The target is a bacterial DUF2321 domain-containing protein.

Target sequence: MHENWYDTAQICLNGHIANARWVSRPQHNQDFCTKCGAKTIINCVACESPIRGYYHIPGVAAPNPRAVPAYCYNCGKAYPWTEAALKAARDLSDDLDGLSKEEKDKLKGTLDDLVKDSPQTAVAAGRFERLLSKAGKSASESFRQILVDVVSETAKKIIFPDR

Starting nanobody, numbered sequentially along the chain: EVQLAESGGGLVEPGGSLRLSCAASGRISDFLSMGWGRQAPGKQRELVATIVDDTVIYYVDSVKGRFTISRDNAKNTVYLQMNSLKPEDTAVYYCNARPGPSTRPSEKSWGQGTQVTVSS

Predicted structure:
Amino acid sequence: MHENWYDTAQICLNGHIANARWVSRPQHNQDFCTKCGAKTIINCVACESPIRGYYHIPGVAAPNPRAVPAYCYNCGKAYPWTEAALKAARDLSDDLDGLSKEEKDKLKGTLDDLVKDSPQTAVAAGRFERLLSKAGKSASESFRQILVDVVSETAKKIIFPDR
Amino acid sequence: EVQLAESGGGLVEPGGSLRLSCAASGRISDFLSMGWGRQAPGKQRELVATIVDDTVIYYVDSVKGRFTISRDNAKNTVYLQMNSLKPEDTAVYYCNARPGPSTRPSEKSWGQGTQVTVSS
Repeated sequence: MHENWYDTAQICLNGHIANARWVSRPQHNQDFCTKCGAKTIINCVACESPIRGYYHIPGVAAPNPRAVPAYCYNCGKAYPWTEAALKAARDLSDDLDGLSKEEKDKLKGTLDDLVKDSPQTAVAAGRFERLLSKAGKSASESFRQILVDVVSETAKKIIFPDR
Repeated sequence: EVQLAESGGGLVEPGGSLRLSCAASGRISDFLSMGWGRQAPGKQRELVATIVDDTVIYYVDSVKGRFTISRDNAKNTVYLQMNSLKPEDTAVYYCNARPGPSTRPSEKSWGQGTQVTVSS
């Protein structure tokens, strides 16, 4: 074991952390999420790299992580909960009454940039916010429920500002 | 230990279809995930598709829209429906299964493979 190391996180398909210390605390391992019943995983679905959990520093006791990663650190592939949120957002976009087909396509076209925290994220978030406000307050709350935990902090501040 | 047996490979022309099957020695409902990988000549094996219960969680980008993974617990079988096949899909296709994360060892098991060849 190295001096500093990442434990493996056990996270359900809906993005709930079941055990942030799958290696060091195996007595807490569970195949199913106690919050939602979904099965848990420990590896990236594309490259099989372990999902990073609790970060061990010898002699330091830190709290368990509360946020789940959206993308794999090794290959960049979105984790299943990120993909599920993006799919739900696309499906909701298709169901909006207040937007044209072209506007729905533009809204969907921003989604990947909202979760990546890149230079394009603020531009994508601005486009998303403008189209979303045309669709109405009910749509805004639905997208918040789907996206607030998976979008980057940059996008979150623009689209879902703190109150 | 689980044994996985693939079938359904063969030679097909571009644009054609094949359906691969994977039979497991244990019950497929006992695994966390099942899926397919492939290895083309001179390349490393890549994951192609993964299903957890009835939920598909992964397709490699090159096969999205053309391949469909599914499972049938009653027949104890996992399938890969491959449509609109292209020469770059030529590979040995391997079934895989991973037990639940609480199971030790949690390592993925692989079958022996079935050859798929797409050529004109």

All structures and binding outcomes here come from computer prediction, not measurement.

## Variant 1: D53L and R104H

Together, D53L in CDR2 and R104H in CDR3 are predicted to be harmful relative to the template, the best design so far and here the starting nanobody. Asp53 rests against the target's Lys39, and Arg104 hydrogen-bonds to the backbone of the target's Trp22. The variant cannot be placed confidently, and either replacement could be responsible.

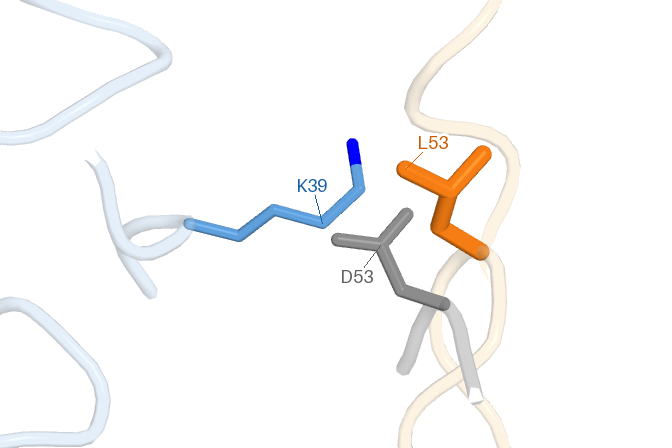
D53L near the target's Lys39, with the old side chain gray, the new one orange and target residues blue. In every panel, a dashed line is a polar contact in that particular model; only those that persist from model to model count as bonds in the text.

## Variant 2: G100R

The predicted effect of G100R, in CDR3, is negative. Gly100 only grazes the target's Asp31, and the arginine variant has no reliable pose. Despite the nearby acid, a long side chain may not fit, or the loop may need glycine's flexibility.

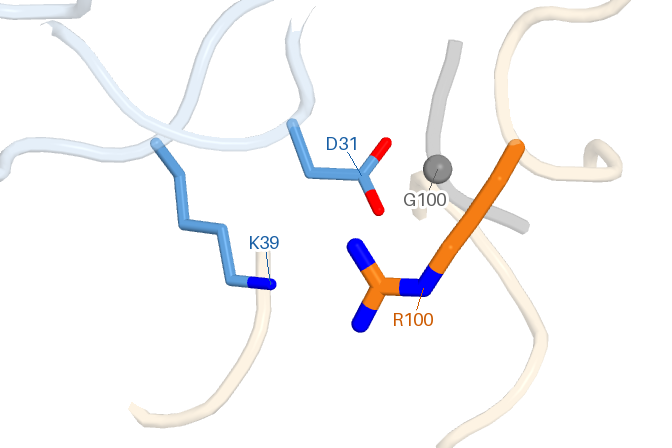
G100R with the target's Asp31 and Lys39.

## Variant 3: S102D

S102D, also in CDR3, is predicted to be harmful. Ser102 hydrogen-bonds to the target's Asp31 through both backbone and side chain. The variant's placement is uncertain, but repulsion between neighboring carboxylates is a likely explanation.

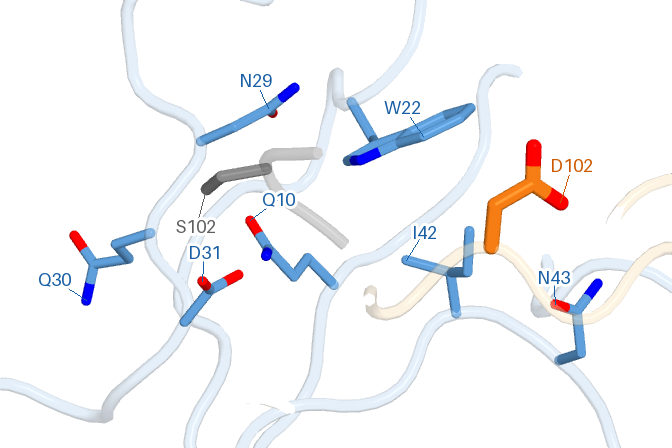
S102D laid onto the earlier pose, with target residues including Asn29, Gln30 and Asp31.

## Variant 4: S29E and D53F

Pairing S29E in CDR1 with D53F has a negative predicted effect. Ser29 has no lasting target contact, whereas Asp53 meets the target's Lys39. No dependable pose emerges. Losing the acid beside that lysine is a plausible cause, though Glu29 may contribute.

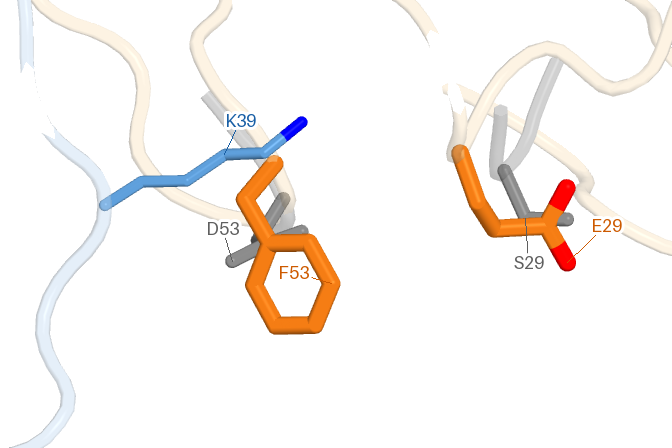
D53F, from the variant also carrying S29E, with the target's Lys39.

## Variant 5: P101A

P101A, in CDR3, is predicted to be helpful and enters the template. Pro101 sits against the target's Gln10 and Ile42 and makes a backbone hydrogen bond to Trp22, while Ala101 only brushes target residues 40 to 42. The binder's Pro105 gains contact with the target's Asn43 and Glu48, but Arg98 loses its salt bridge to Glu48, and Ser102 its backbone bond to Asp31.

These exchanges do not clearly explain the gain. A smaller, less constrained residue may let the loop settle better.

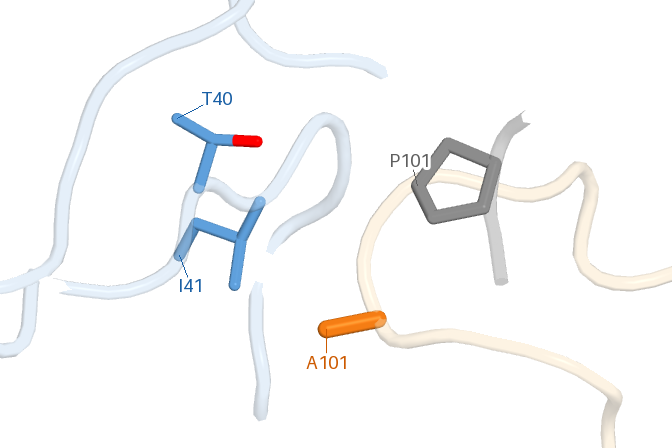
P101A with the target's Thr40 and Ile41, the old binder laid onto the new pose.

## Variant 6: I57T

I57T, in CDR2, is predicted to be harmless but no improvement, so Ile57 stays. Isoleucine lies against the target's hydrophobic Leu13 and Val45, whereas the smaller, polar threonine finds no stable partner. The pose shifts: binder residues 52 and 53 leave the target's Lys39, while Phe31, Leu32 and Val56 gain contacts with its Lys39, Ile41 and Pro80, respectively. These may offset the losses.

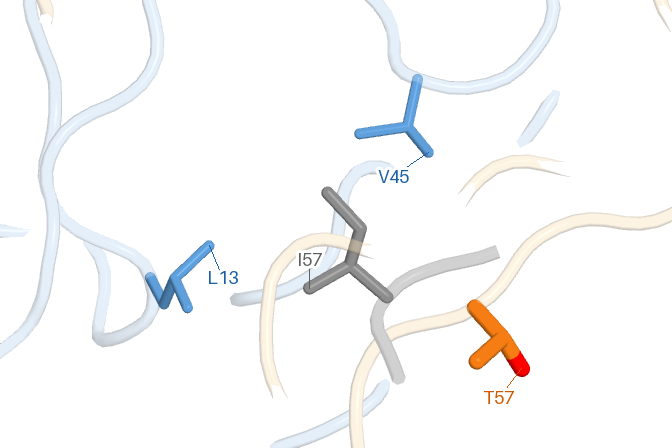
I57T with the target's Leu13 and Val45.

## Variant 7: D53Y

The predicted effect of D53Y is strongly negative. In this template, Asp53 forms a salt bridge with the target's Lys39, which tyrosine cannot reproduce, and the variant lacks a trustworthy pose. This lone replacement suggests that losing Asp53 also hurt variants 1 and 4, whether through lost charge or added bulk.

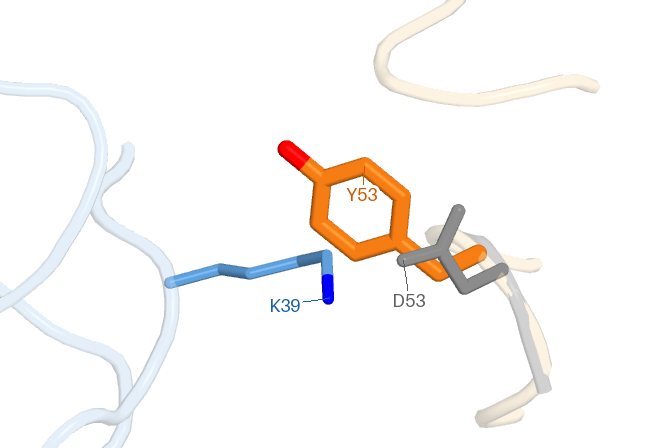
D53Y laid onto the earlier pose, with the target's Lys39.

## Variant 8: I57L

I57L is predicted to be very harmful. Ile57 contacts the target's Leu13 and Val45, but the equally hydrophobic leucine yields no convincing complex. Since threonine is tolerated, shape may matter more than hydrophobicity: isoleucine and threonine both branch at the beta carbon, and leucine does not.

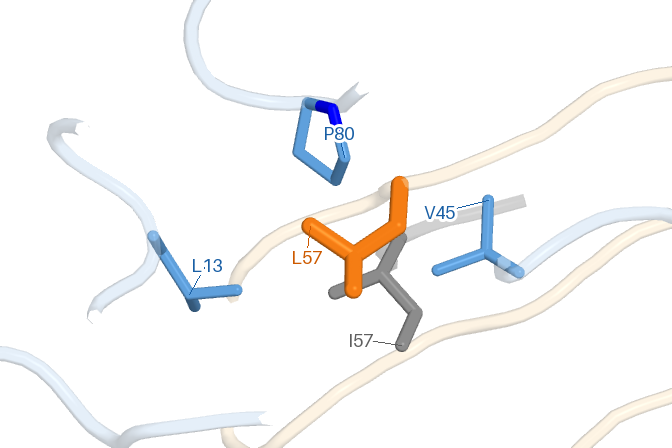
I57L with the target's Leu13, Val45 and Pro80.

## Variant 9: I57V and A101V

Combined, I57V and A101V are predicted to be harmful. The first shortens the side chain facing the target's Leu13 and Val45, and the second adds bulk beside its Thr40, Ile41 and Ile42. The pose is unresolved, and this variant cannot separate their effects.

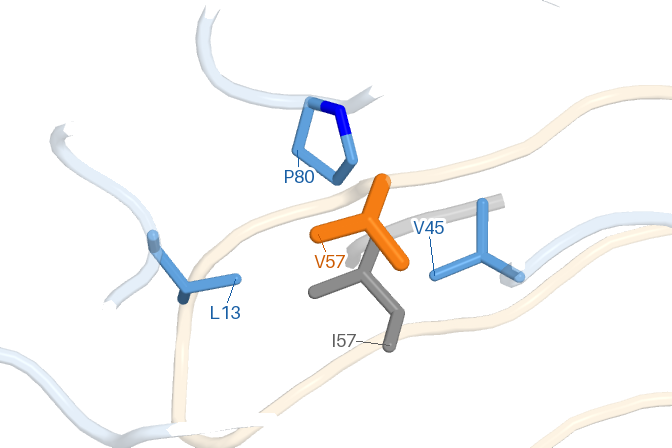
I57V with the target's Leu13, Val45 and Pro80.

## Variant 10: S106N

S106N, in CDR3, has a positive predicted effect and joins the template. Ser106 makes no consistent contact, but the longer asparagine reaches the target's Trp22 and Ile42. The binder's Arg98 regains its salt bridge to Glu48 and hydrogen-bonds to Asn43, as Pro105 leaves both target residues. Leu32 also gains contact with the target's Lys39, while Ser102 loses a bond to Gln10. The added reach and Arg98's polar contacts probably outweigh the losses.

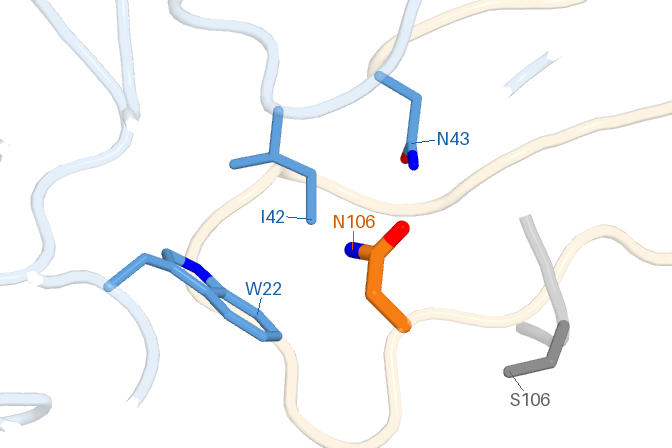
S106N with the target's Trp22, Ile42 and Asn43, the old binder laid onto the new pose.

## Variant 11: A101V

On its own, A101V is predicted to be harmful. Ala101 now touches the target's Gln10 and makes backbone hydrogen bonds to Trp22 and Asp31. Valine keeps these and adds packing against Asp31, Thr40, Ile41 and Ile42. However, the binder's Ser102 loses its bond to the Asp31 backbone, and Arg104 leaves the target's Pro26. Extra contact at one position seems to displace the neighboring loop.

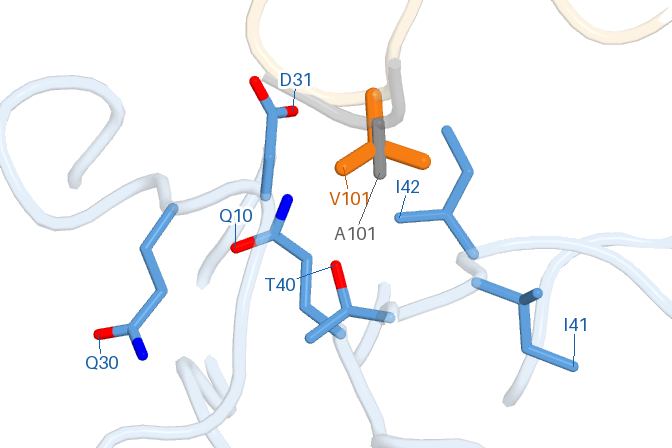
A101V with target residues including Gln10, Asp31, Thr40 and Ile42.

## Variant 12: S102R

The predicted effect of S102R is neutral, and the template keeps serine. Ser102 hydrogen-bonds to the target's Gln30 and Asp31. Arginine retains only the backbone bond to Asp31 but lies along Asn29, Gln30 and Asp31, apparently an even trade.

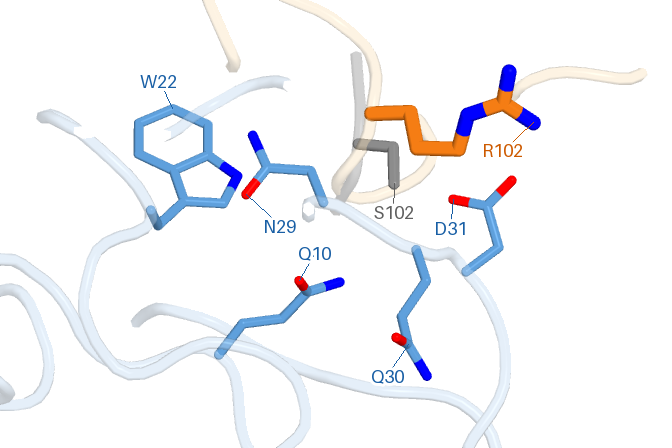
S102R with target residues including Asn29, Gln30 and Asp31.

## Variant 13: A101L

A101L is predicted to be severely harmful. Alanine fits beside the target's Gln10, with its backbone bonded to Trp22 and Asp31, whereas the leucine variant cannot be positioned reliably. The decline from alanine through valine to leucine suggests a tight space.

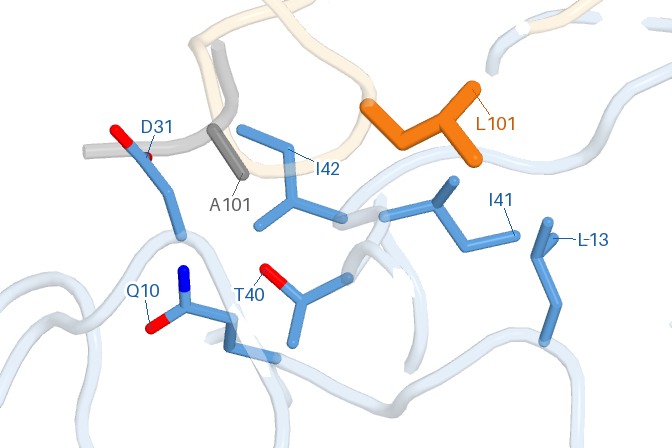
A101L laid onto the earlier pose, with target residues including Gln10, Asp31 and Ile42.

## Variant 14: G100L and N106D

G100L with N106D has a large negative predicted effect. Where glycine merely skims the target's Asp31, Leu100 reaches its Phe32 and Lys39, but Asp106 gives up asparagine's contacts with Trp22 and Ile42. The binder's Arg98 also loses its bond to the target's Asn43, and Ala101 its contacts with Gln10 and Trp22. Bulk at 100, charge at 106 or both may unseat CDR3.

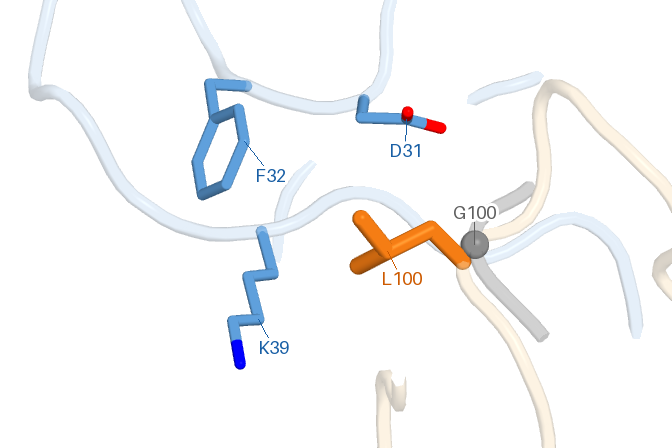
G100L with the target's Asp31, Phe32 and Lys39.

## Variant 15: Y58L and N106F

Y58L in CDR2, together with N106F, is predicted to be highly harmful. Tyr58 covers the target's Val45 and Ala46, and Asn106 meets its Trp22 and Ile42. No credible pose remains. Removing one aromatic ring may weaken packing and adding another may crowd CDR3, but neither change is tested alone.

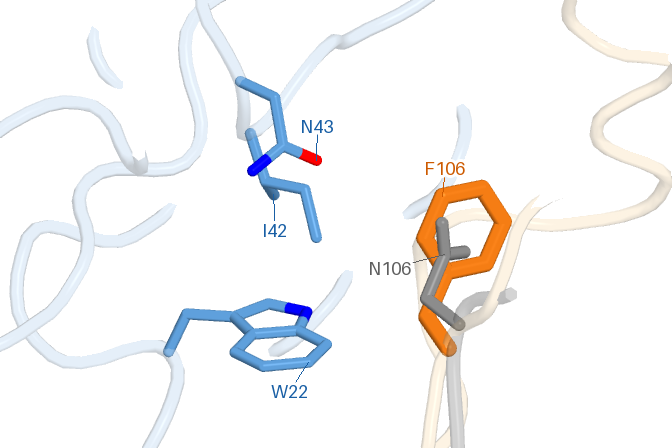
N106F with the target's Trp22, Ile42 and Asn43.

## Variant 16: L32N and S102R

L32N in CDR1, paired with S102R, is predicted to be helpful, and both enter the template. Leu32 leans on the target's Lys39 and Ile41, whereas the amide of Asn32 hydrogen-bonds to the Thr40 backbone. Arg102 exchanges serine's hydrogen bonds for packing along target residues 29 to 31 and a salt bridge with Asp31. The binder's Thr55 and Ile57 gain contacts with the target's Leu13 and Pro80, respectively, while Ala101 loses its bond to Asp31.

Because S102R alone is neutral, the gain probably depends on Asn32, by itself or in cooperation with Arg102.

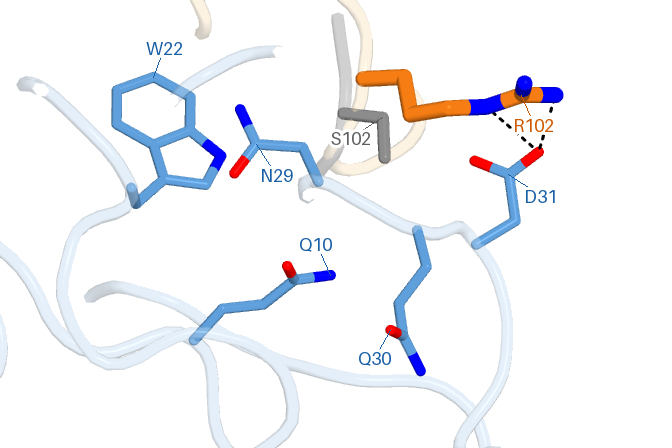
S102R with target residues including Asn29, Gln30 and Asp31.

## Variant 17: F31L

F31L, in CDR1, is predicted to be harmless, with no gain, so the template keeps Phe31. Phenylalanine hardly reaches the target's Lys39, and Leu31 bonds to it through the backbone. That bond needs no particular side chain, which may explain the indifference.

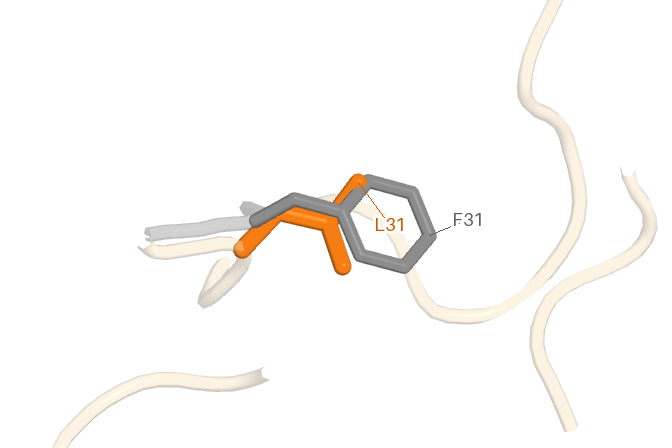
F31L, with no target residue close enough to be drawn.

## What this target wants

The best design is variant 16, carrying L32N, P101A, S102R and S106N. It is predicted to bind far better than the starting nanobody, although confidence in its modelled interface is moderate.

Final sequence: EVQLAESGGGLVEPGGSLRLSCAASGRISDFNSMGWGRQAPGKQRELVATIVDDTVIYYVDSVKGRFTISRDNAKNTVYLQMNSLKPEDTAVYYCNARPGARTRPNEKSWGQGTQVTVSS

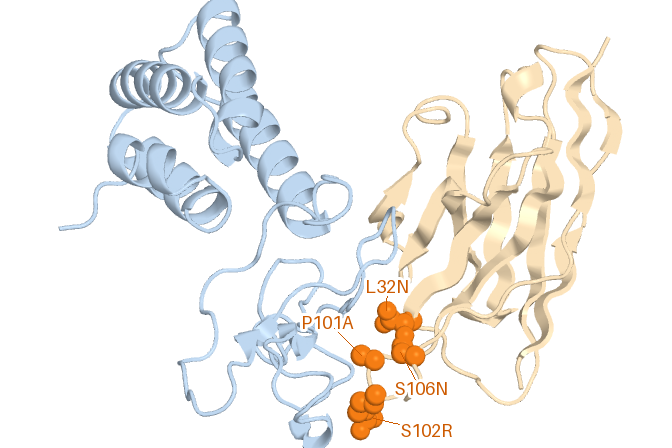
The final complex, with the target pale blue, the binder pale orange and side chains that differ from the start as orange spheres.

The predictions favor complementary charges around a hydrophobic patch. The binder's Asp53 and Asp61 pair with the target's Lys39 and Lys77, Arg98 and Lys108 with its Glu48, and Arg102 with its Asp31. The binder's Leu47, Val52, Ile57 and Tyr58 cover the patch formed by the target's Leu13, Val45, Ala46 and Pro80. Of all these binder positions, only 53, 57 and 102 are tested individually.

In CDR3, the predictions favor glycine at 100, a small alanine at 101 and a neutral asparagine at 106, with Ala101 and Arg104 bonded to the target's Trp22. In CDR1, they favor asparagine at 32, bonded to the target's Thr40 backbone and tested only alongside Arg102. They disfavor bulk at 100 or 101, aspartate at 102, leucine at 57, and large uncharged residues in place of Asp53.